Designing a minibinder for Stage 0 sporulation protein A homolog

The target was Stage 0 sporulation protein A homolog: MDKILILEDEIGIRSFVSINLKREGYDVIEAGTGSEAIEKLNSEPNITIALLDIMLPDMSGVDVCRYIREKYENMGIIMLTAKAQEDDKIEGFVAGADDYMIKPFSIKELLFRVSALIRRVKKDNDTRKSSVLDLPPFSLDINKRKLYKDGNVVDLTPTEFSIVKFLMMNASDSLSRDQILQEVWGVYRVI

The starting binder was: SIEEMRAMRRFKGFVRALAVTYRKYYVAGEEGASKAKIIALLTELRRLFRELIKFLSEEIPKHPKGFANRLKIIREAAQFLLKKVEKKLRKAKQ

In silico complex, binder last:
Amino acid sequence: MDKILILEDEIGIRSFVSINLKREGYDVIEAGTGSEAIEKLNSEPNITIALLDIMLPDMSGVDVCRYIREKYENMGIIMLTAKAQEDDKIEGFVAGADDYMIKPFSIKELLFRVSALIRRVKKDNDTRKSSVLDLPPFSLDINKRKLYKDGNVVDLTPTEFSIVKFLMMNASDSLSRDQILQEVWGVYRVI
Amino acid sequence: SIEEMRAMRRFKGFVRALAVTYRKYYVAGEEGASKAKIIALLTELRRLFRELIKFLSEEIPKHPKGFANRLKIIREAAQFLLKKVEKKLRKAKQ
């Protein structure tokens, strides 16, 4: 039932990944260019995971990653890259990627990372849907992106909300190391 | 307004410093860093929050009620976090 976008310009790689994802029971949306991927993201509902090649003929896959994170913040993103360079990893995390794979990659490793990421995305969505961070007198609804004080909504701009979210989530003792680091990188996107 | 943009630019600078220092604090905790290192990082967080609160307090009266009220809310959040950092710092020194 999970739907996966594969954005890869080389048809051989794209077809191989697509066939294997389908054999695992996933629905697969294929794109060969960044522009095609964006079109399909806008027309196809309920994409759970995007696999994005960084090197594309028309744009950088990092730009597609940024587009997805701005519009579909709950979608899981795995970047596919030819090199494991520190700057590329940081740029992708700033853009909102969840994981990286270096080409050439094992199909078994790809399927494992996809499965693991789907579980994390669904767990995070359940947490967000049920989760209001309650730090009296404040209450933060992460999914609705609203801050309440003494039960009353506080009118913040999107940037101000993101900063307050960063500050308040770092006050929580229940966050994992990965969640905290994601929030640190997330605030850099808005500042 | 231009004044609001300037205030937000300064504010973002404080947030950037806090983000860097929080990252160091959490990484140090994960790596089992010395008590002295943990105290130093918590002390830096305390300093940054105090400076942020001072900055917000000085900015609030300079701005229209809408923006000033939003800065007041942000200052309350910062004051809440300063208290939590101070509690952690006291525990680390025990």
């Amino acid at each position: 039932m999970d739907k996966i976008l594969i954005l890869e310009d080389e048809i051989g790689i794209r077809s191989f990944v697509s066939i294997n994802l389908k054999r695992e029971g996933y629905d697969v949306i294929e794109a060969g260019t960044g522009s095609e991927a964006i079109e399909k993201l806008n027309s196809e509902p309920n994409i759970t995971i995007a696999l994005l090649d960084i090197m594309l003929p028309d744009m950088s896959g990092v730009d597609v990653c940024r587009y997805i994170r701005e519009k579909y913040e709950n979608m899981g993103i795995i970047m596919l890259t030819a090199k494991a360079q520190e700057d590329d990893k940081i740029e992708g995390f700033v853009a909102g990627a969840d994981d990286y794979m270096i080409k050439p990659f094992s199909i078994k490793e790809l399927l494992f990372r996809v499965s693991a990421l789907i579980r994390r995305v669904k767990k995070d969505n359940d947490t967000r849907k049920s989760s209001v961070l309650d730090l009296p007198p404040f209450s933060l609804d992460i999914n609705k992106r609203k801050l309440y004080k003494d039960g009353n909504v506080v009118d913040l701009t999107p940037t101000e909300f993101s900063i307050v979210k960063f500050l308040m989530m770092n006050a929580s003792d229940s966050l994992s190391r990965d969640q905290i680091l994601q929030e640190v990188w997330g605030v850099y996107r808005v500042i | 307004s231009i004044e609001e943009m300037r205030a937000m630019r300064r504010f973002k600078g404080f947030v950037r410093a806090l983000a860097v220092t929080y990252r160091k604090y959490y990484v140090a905790g994960e790596e089992g860093a010395s008590k002295a290192k943990i105290i130093a990082l918590l002390t830096e967080l305390r300093r940054l929050f105090r400076e942020l609160i001072k900055f917000l307090s000085e900015e609030i009266p300079k701005h229209p009620k809408g923006f000033a009220n939003r800065l007041k809310i942000i200052r309350e959040a910062a004051q809440f976090l300063l208290k939590k950092v101070e509690k952690k710092l006291r525990k680390a020194k025990q």

Every structure and binding judgement here came from computation, not from experiment.

Round 1 tested Ala19→Lys in the binder's first helix, which was predicted to disfavor complex formation. Alanine had rested against the target's Phe166 and Tyr188. The variant could not be placed reliably, but a long, charged side chain probably suited those aromatic neighbors poorly. Alanine stayed.

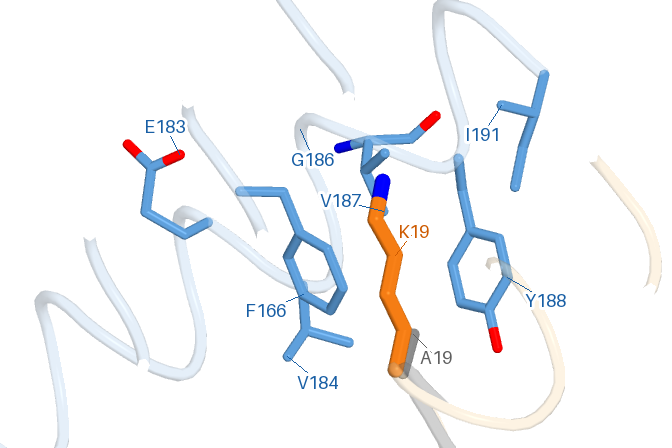
Ala19→Lys overlaid on the earlier pose, with the old side chain gray, the new one orange, and target residues including Phe166 and Tyr188 blue. Dashes in these pictures mark polar contacts in a single prediction; the text counts only contacts that most of the models share.

In round 2, the third-helix variant Glu76→Ala looked like a worse binder in the model than the starting design. Glutamate had touched the target's Phe138 and formed a salt bridge with its Lys149. The new pose was uncertain, though alanine could not have supplied that charge pairing.

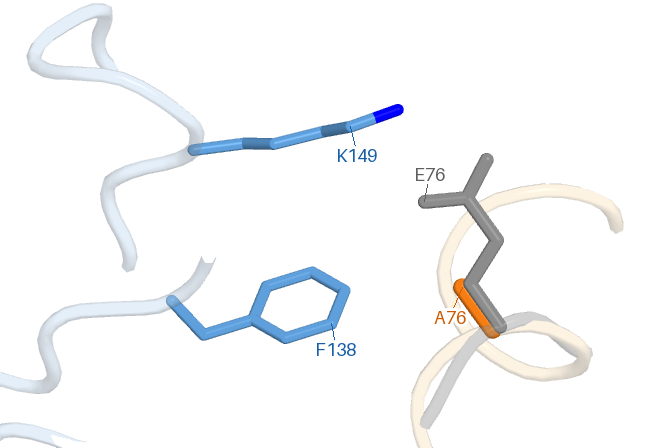
Glu76→Ala overlaid on the earlier pose, beside target Phe138 and Lys149.

Round 3 assessed Glu76→His, and the computed verdict was detrimental. Again no dependable pose emerged. Histidine offered more bulk than alanine but no negative charge, so the two results suggested that pairing with target Lys149 mattered. Glutamate was retained.

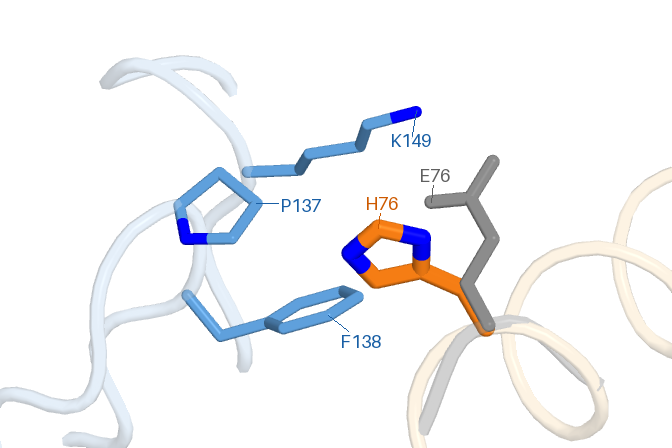
Glu76→His overlaid on the earlier pose, beside target Pro137, Phe138 and Lys149.

In round 4, Tyr26→Gln in the first helix was predicted to strongly disfavor complex formation. Tyrosine had lain against target Ile180. The variant's placement was unresolved, so the loss of a broad aromatic surface was only a plausible explanation. Tyrosine stayed.

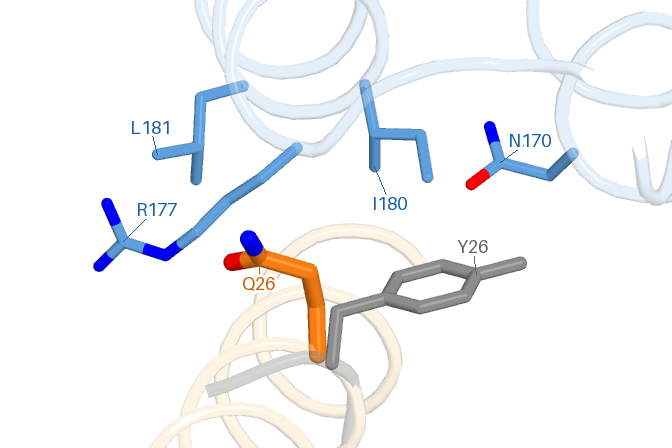
Tyr26→Gln overlaid on the earlier pose, near target Asn170, Arg177, Ile180 and Leu181.

In round 5, the third-helix variant Leu81→Ala looked like a far better binder in the model than the starting design. Leucine had pressed against the target's Leu167 and Ala171, which alanine only grazed. Meanwhile, binder Leu18 and Tyr22 gained contact with target Phe166, and binder Ile74 with target Glu160. Removing bulk apparently let the surrounding surfaces settle together. This became the best design so far.

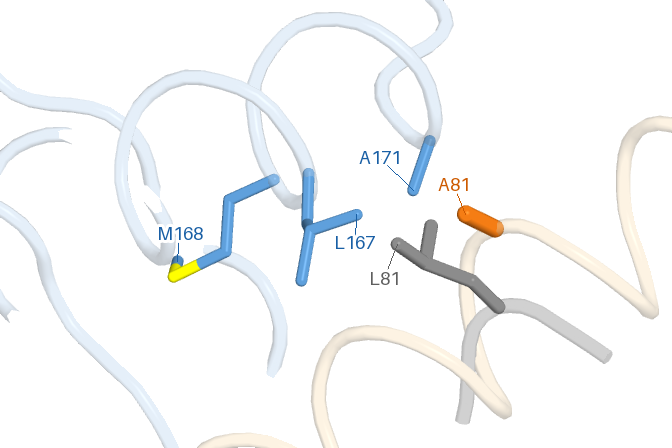
Leu81→Ala with target Leu167, Met168 and Ala171.

Round 6 evaluated Ala81→Met, and the prediction was strongly detrimental. Methionine reached the target's Leu167, Asn170 and Ala171, but binder Tyr22 lost contact with target Phe166 and Asn170, and binder Tyr26 lost its hydrogen bond to that asparagine. Despite some gains elsewhere, methionine seemed to prop the interface apart much as leucine had. Alanine was kept.

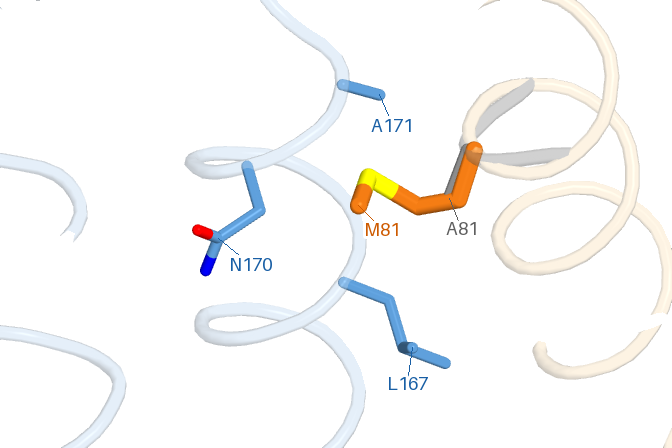
Ala81→Met with target Leu167, Asn170 and Ala171, the old binder overlaid on the new pose.

In round 7, Phe49→Trp in the second helix was computed to greatly hinder complex formation. Both rings touched target Leu167, but with tryptophan, binder Tyr22 left target Phe166, binder Ile74 left target Glu160, and binder Tyr26 lost its hydrogen bond. The larger ring probably crowded the same region as bulky residues at position 81, and it was dropped.

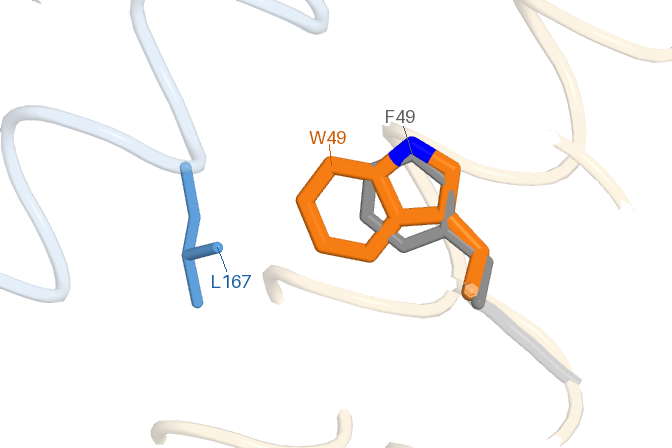
Phe49→Trp with target Leu167, the old binder overlaid on the new pose.

In round 8, the third-helix variant Lys84→Tyr was modelled as neither a better nor a worse binder than the best design so far. Lysine had touched target Ala171 and formed a salt bridge with Asp173. Tyrosine lay along target residues Asn170 to Asp173 and hydrogen-bonded to the aspartate, while binder Lys87 took over the salt bridge, perhaps evening the exchange. Lysine remained.

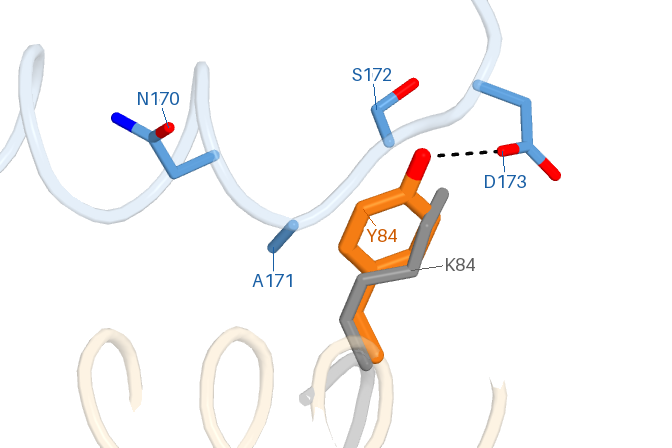
Lys84→Tyr with target Asn170, Ala171, Ser172 and Asp173.

Round 9 assessed Glu30→Arg in the first helix, and the computed verdict was inconsequential. Glutamate's salt bridge with target Arg177 gave way to glancing contacts, while binder Tyr26 gained contact with that arginine. The charge pair therefore seemed dispensable, although glutamate was retained.

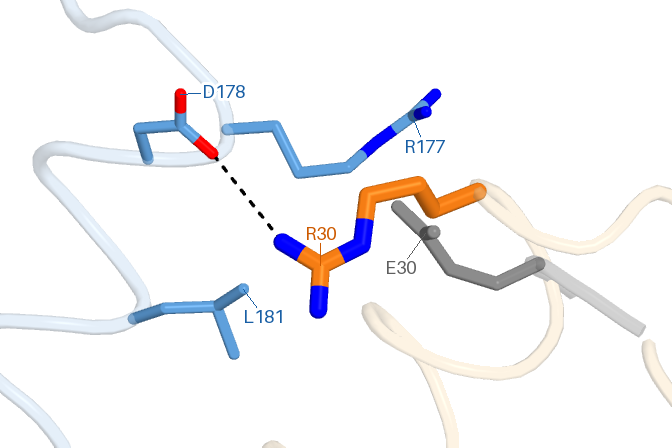
Glu30→Arg with target Arg177, Asp178 and Leu181.

In round 10, Val20→Trp in the first helix was predicted to leave complex formation essentially unaffected. Valine had sat against target Tyr188, which tryptophan only brushed. The large ring apparently found little to hold, and it was not adopted.

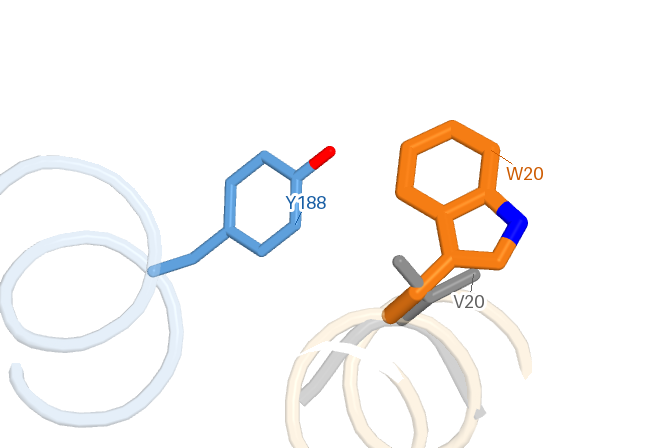
Val20→Trp with target Tyr188.

In round 11, the third-helix variant Ile74→Trp looked like a far worse binder in the model than the best design so far. Tryptophan kept isoleucine's contact with target Glu160 and added Val164, but binder Lys12 lost target Ile191 and binder Phe80 lost target Pro137. Local bulk may have disturbed the wider fit. Isoleucine stayed.

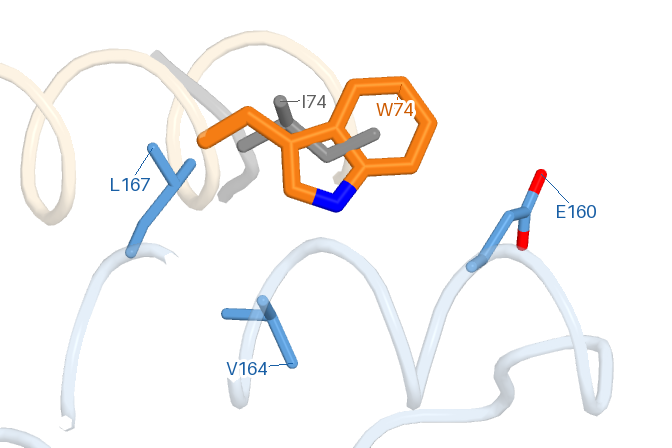
Ile74→Trp with target Glu160, Val164 and Leu167.

Round 12 evaluated Ala19→Met + Tyr22→Phe + Phe80→Leu, spanning the first and third helices, and the predicted effect was negligible. Methionine extended alanine's contacts to the target's Val184, Val187 and Ile191, whereas binder position 22 lost target Val184 and position 80 lost target Pro137. Gains and losses may have cancelled, but no mutation was isolated. The set was not kept.

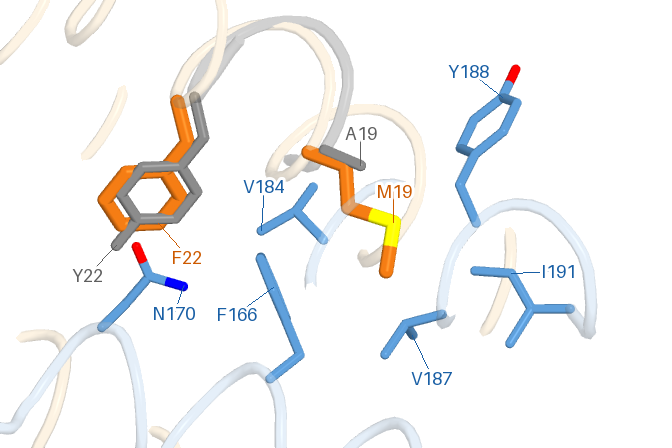
Ala19→Met + Tyr22→Phe with target residues including Phe166, Asn170, Val184 and Tyr188.

In round 13, Ala19→Ile + Arg70→Asn + Ile73→Leu, on the same two helices, was predicted to strongly disfavor complex formation. Binder Ile19 and Leu73 each reached additional hydrophobic target residues, while Asn70 replaced arginine's salt bridge to target Glu160 with a hydrogen bond. Either crowding or the lost charge could have been responsible. All three were discarded.

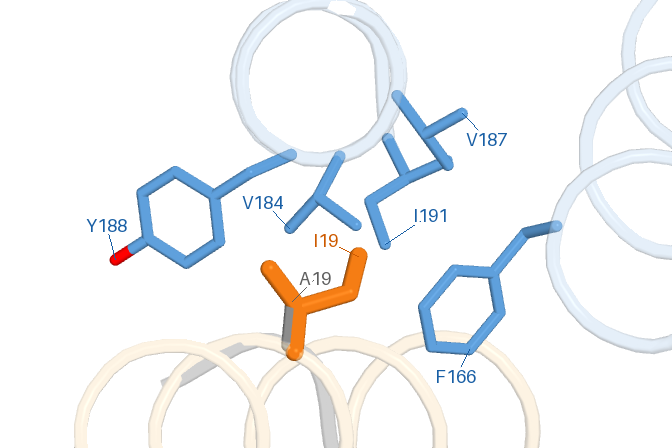
Ala19→Ile with target Phe166, Val184, Val187, Tyr188 and Ile191.

In round 14, the Gly29→Glu + Phe49→Leu + Phe80→Leu variant, with a mutation in each of three helices, was modelled as a better binder than the best design so far. Where glycine had made no steady contact, glutamate formed a salt bridge with target Arg177. Binder Leu49 eased away from target Leu167, and Leu80 kept target Phe138 while releasing Pro137. Added charge or reduced bulk may have helped, but the credit could not be divided. All three were carried forward.

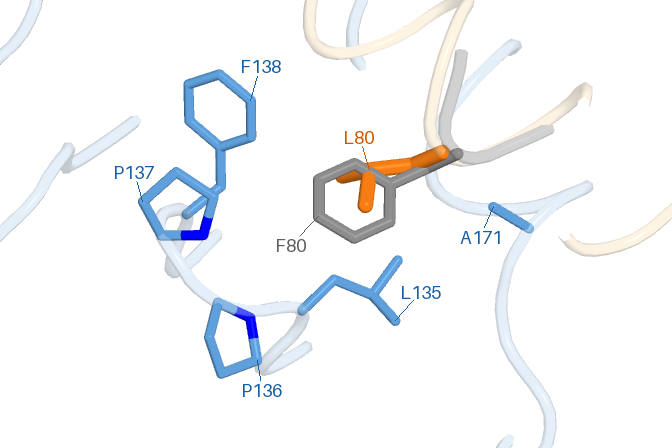
Phe80→Leu with target residues including Leu135, Pro137 and Phe138.

Round 15 assessed Tyr26→Met in the first helix, and the computed verdict was detrimental. Methionine still touched the target's Ile180 and Leu181 and gained a backbone hydrogen bond to its Arg177. However, tyrosine's hydrogen bond to target Asn170 disappeared, and binder Ala19 lost target Phe166. Together with the glutamine result, this suggested that flexible chains could not replace a rigid ring bearing a hydroxyl. Tyrosine remained.

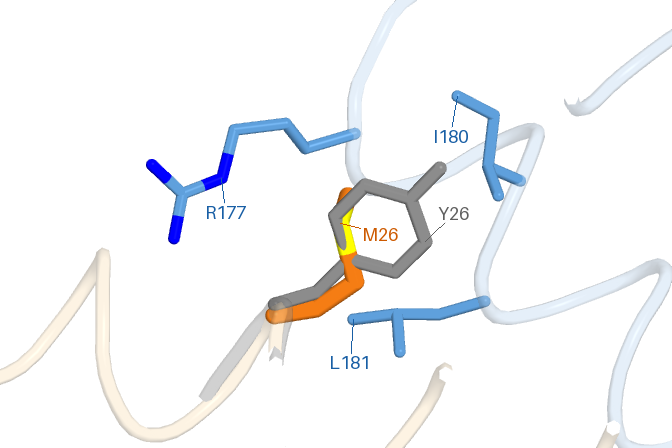
Tyr26→Met with target Arg177, Ile180 and Leu181, the old binder overlaid on the new pose.

In round 16, Leu80→Met in the third helix was predicted to leave complex formation about the same. Methionine preserved the contact with target Phe138 and added Leu135. Either hydrophobic side chain seemed adequate, and leucine stayed.

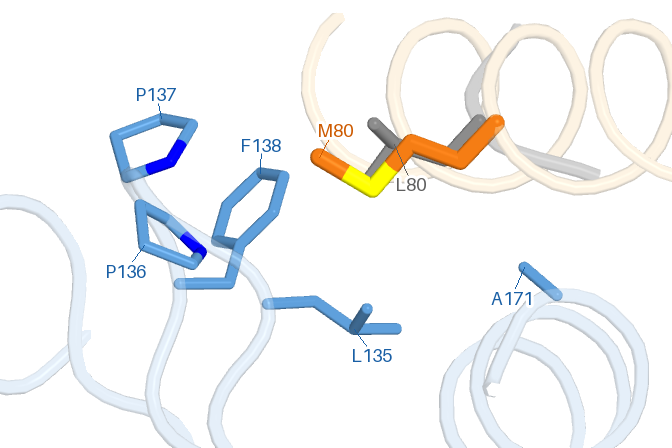
Leu80→Met with target residues including Leu135 and Phe138.

In round 17, the first-helix variant Phe11→Ile looked like a better binder in the model than the best design so far. Both side chains touched target Ile163, so that contact alone did not explain the result. Binder Met8, Val27 and Ala77 gained contact with target Glu160, Trp185 and Val164, respectively, while binder Arg16, Val20 and Ile74 lost contacts. The smaller residue may have allowed the helices to reseat, and it was kept.

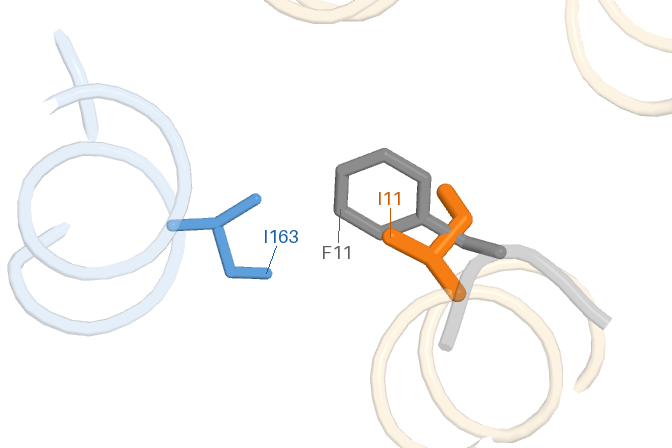
Phe11→Ile with target Ile163.

The best design overall carried Phe11→Ile + Gly29→Glu + Phe49→Leu + Phe80→Leu + Leu81→Ala. It had a confidently modelled interface and was predicted to bind far better than the start.

Its sequence was: SIEEMRAMRRIKGFVRALAVTYRKYYVAEEEGASKAKIIALLTELRRLLRELIKFLSEEIPKHPKGFANRLKIIREAAQLALKKVEKKLRKAKQ

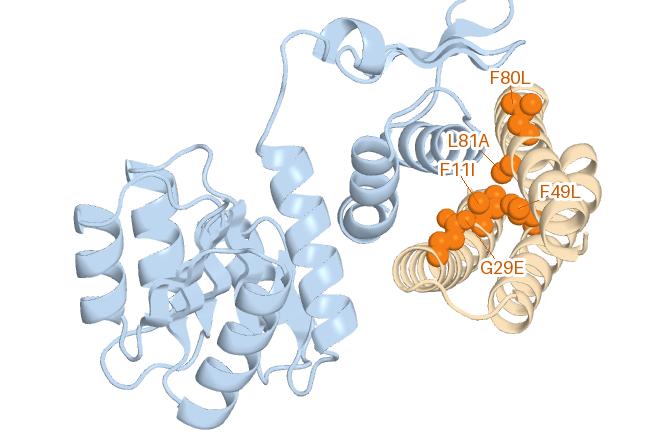
The final complex, with the target pale blue, the binder pale orange and side chains differing from the start as orange spheres.

The predictions favored a binder that met this target with its first and third helices. Hydrophobic Ile11, Val15, Leu18 and Ala19, along with aromatic Tyr22, covered the target patch formed by Ile163 and Phe166. Tyrosine was preferred at binder position 26, where it hydrogen-bonded to target Asn170 and lay against Ile180, Leu181 and Val184. On the third helix, nonpolar Ile73 and Leu80 met target Phe138, and Ala77 met target Val164 and Leu167.

Among the charges, the predictions most clearly favored an acidic residue at binder position 76, facing target Lys149. Binder Arg70, Lys84, Glu30 and Glu31 paired with target Glu160, Asp173, Arg177 and Lys108, respectively, although positions 30 and 84 tolerated replacement. The bridge from binder Glu29 was not among the final contacts.

Above all, the predictions favored leaving room around target Leu167, with a small residue such as alanine at binder position 81. They argued against leucine or methionine there, tryptophan at 49 or 74, and lysine at 19. A close fit across the whole surface appeared to matter more than extra contacts from any one side chain.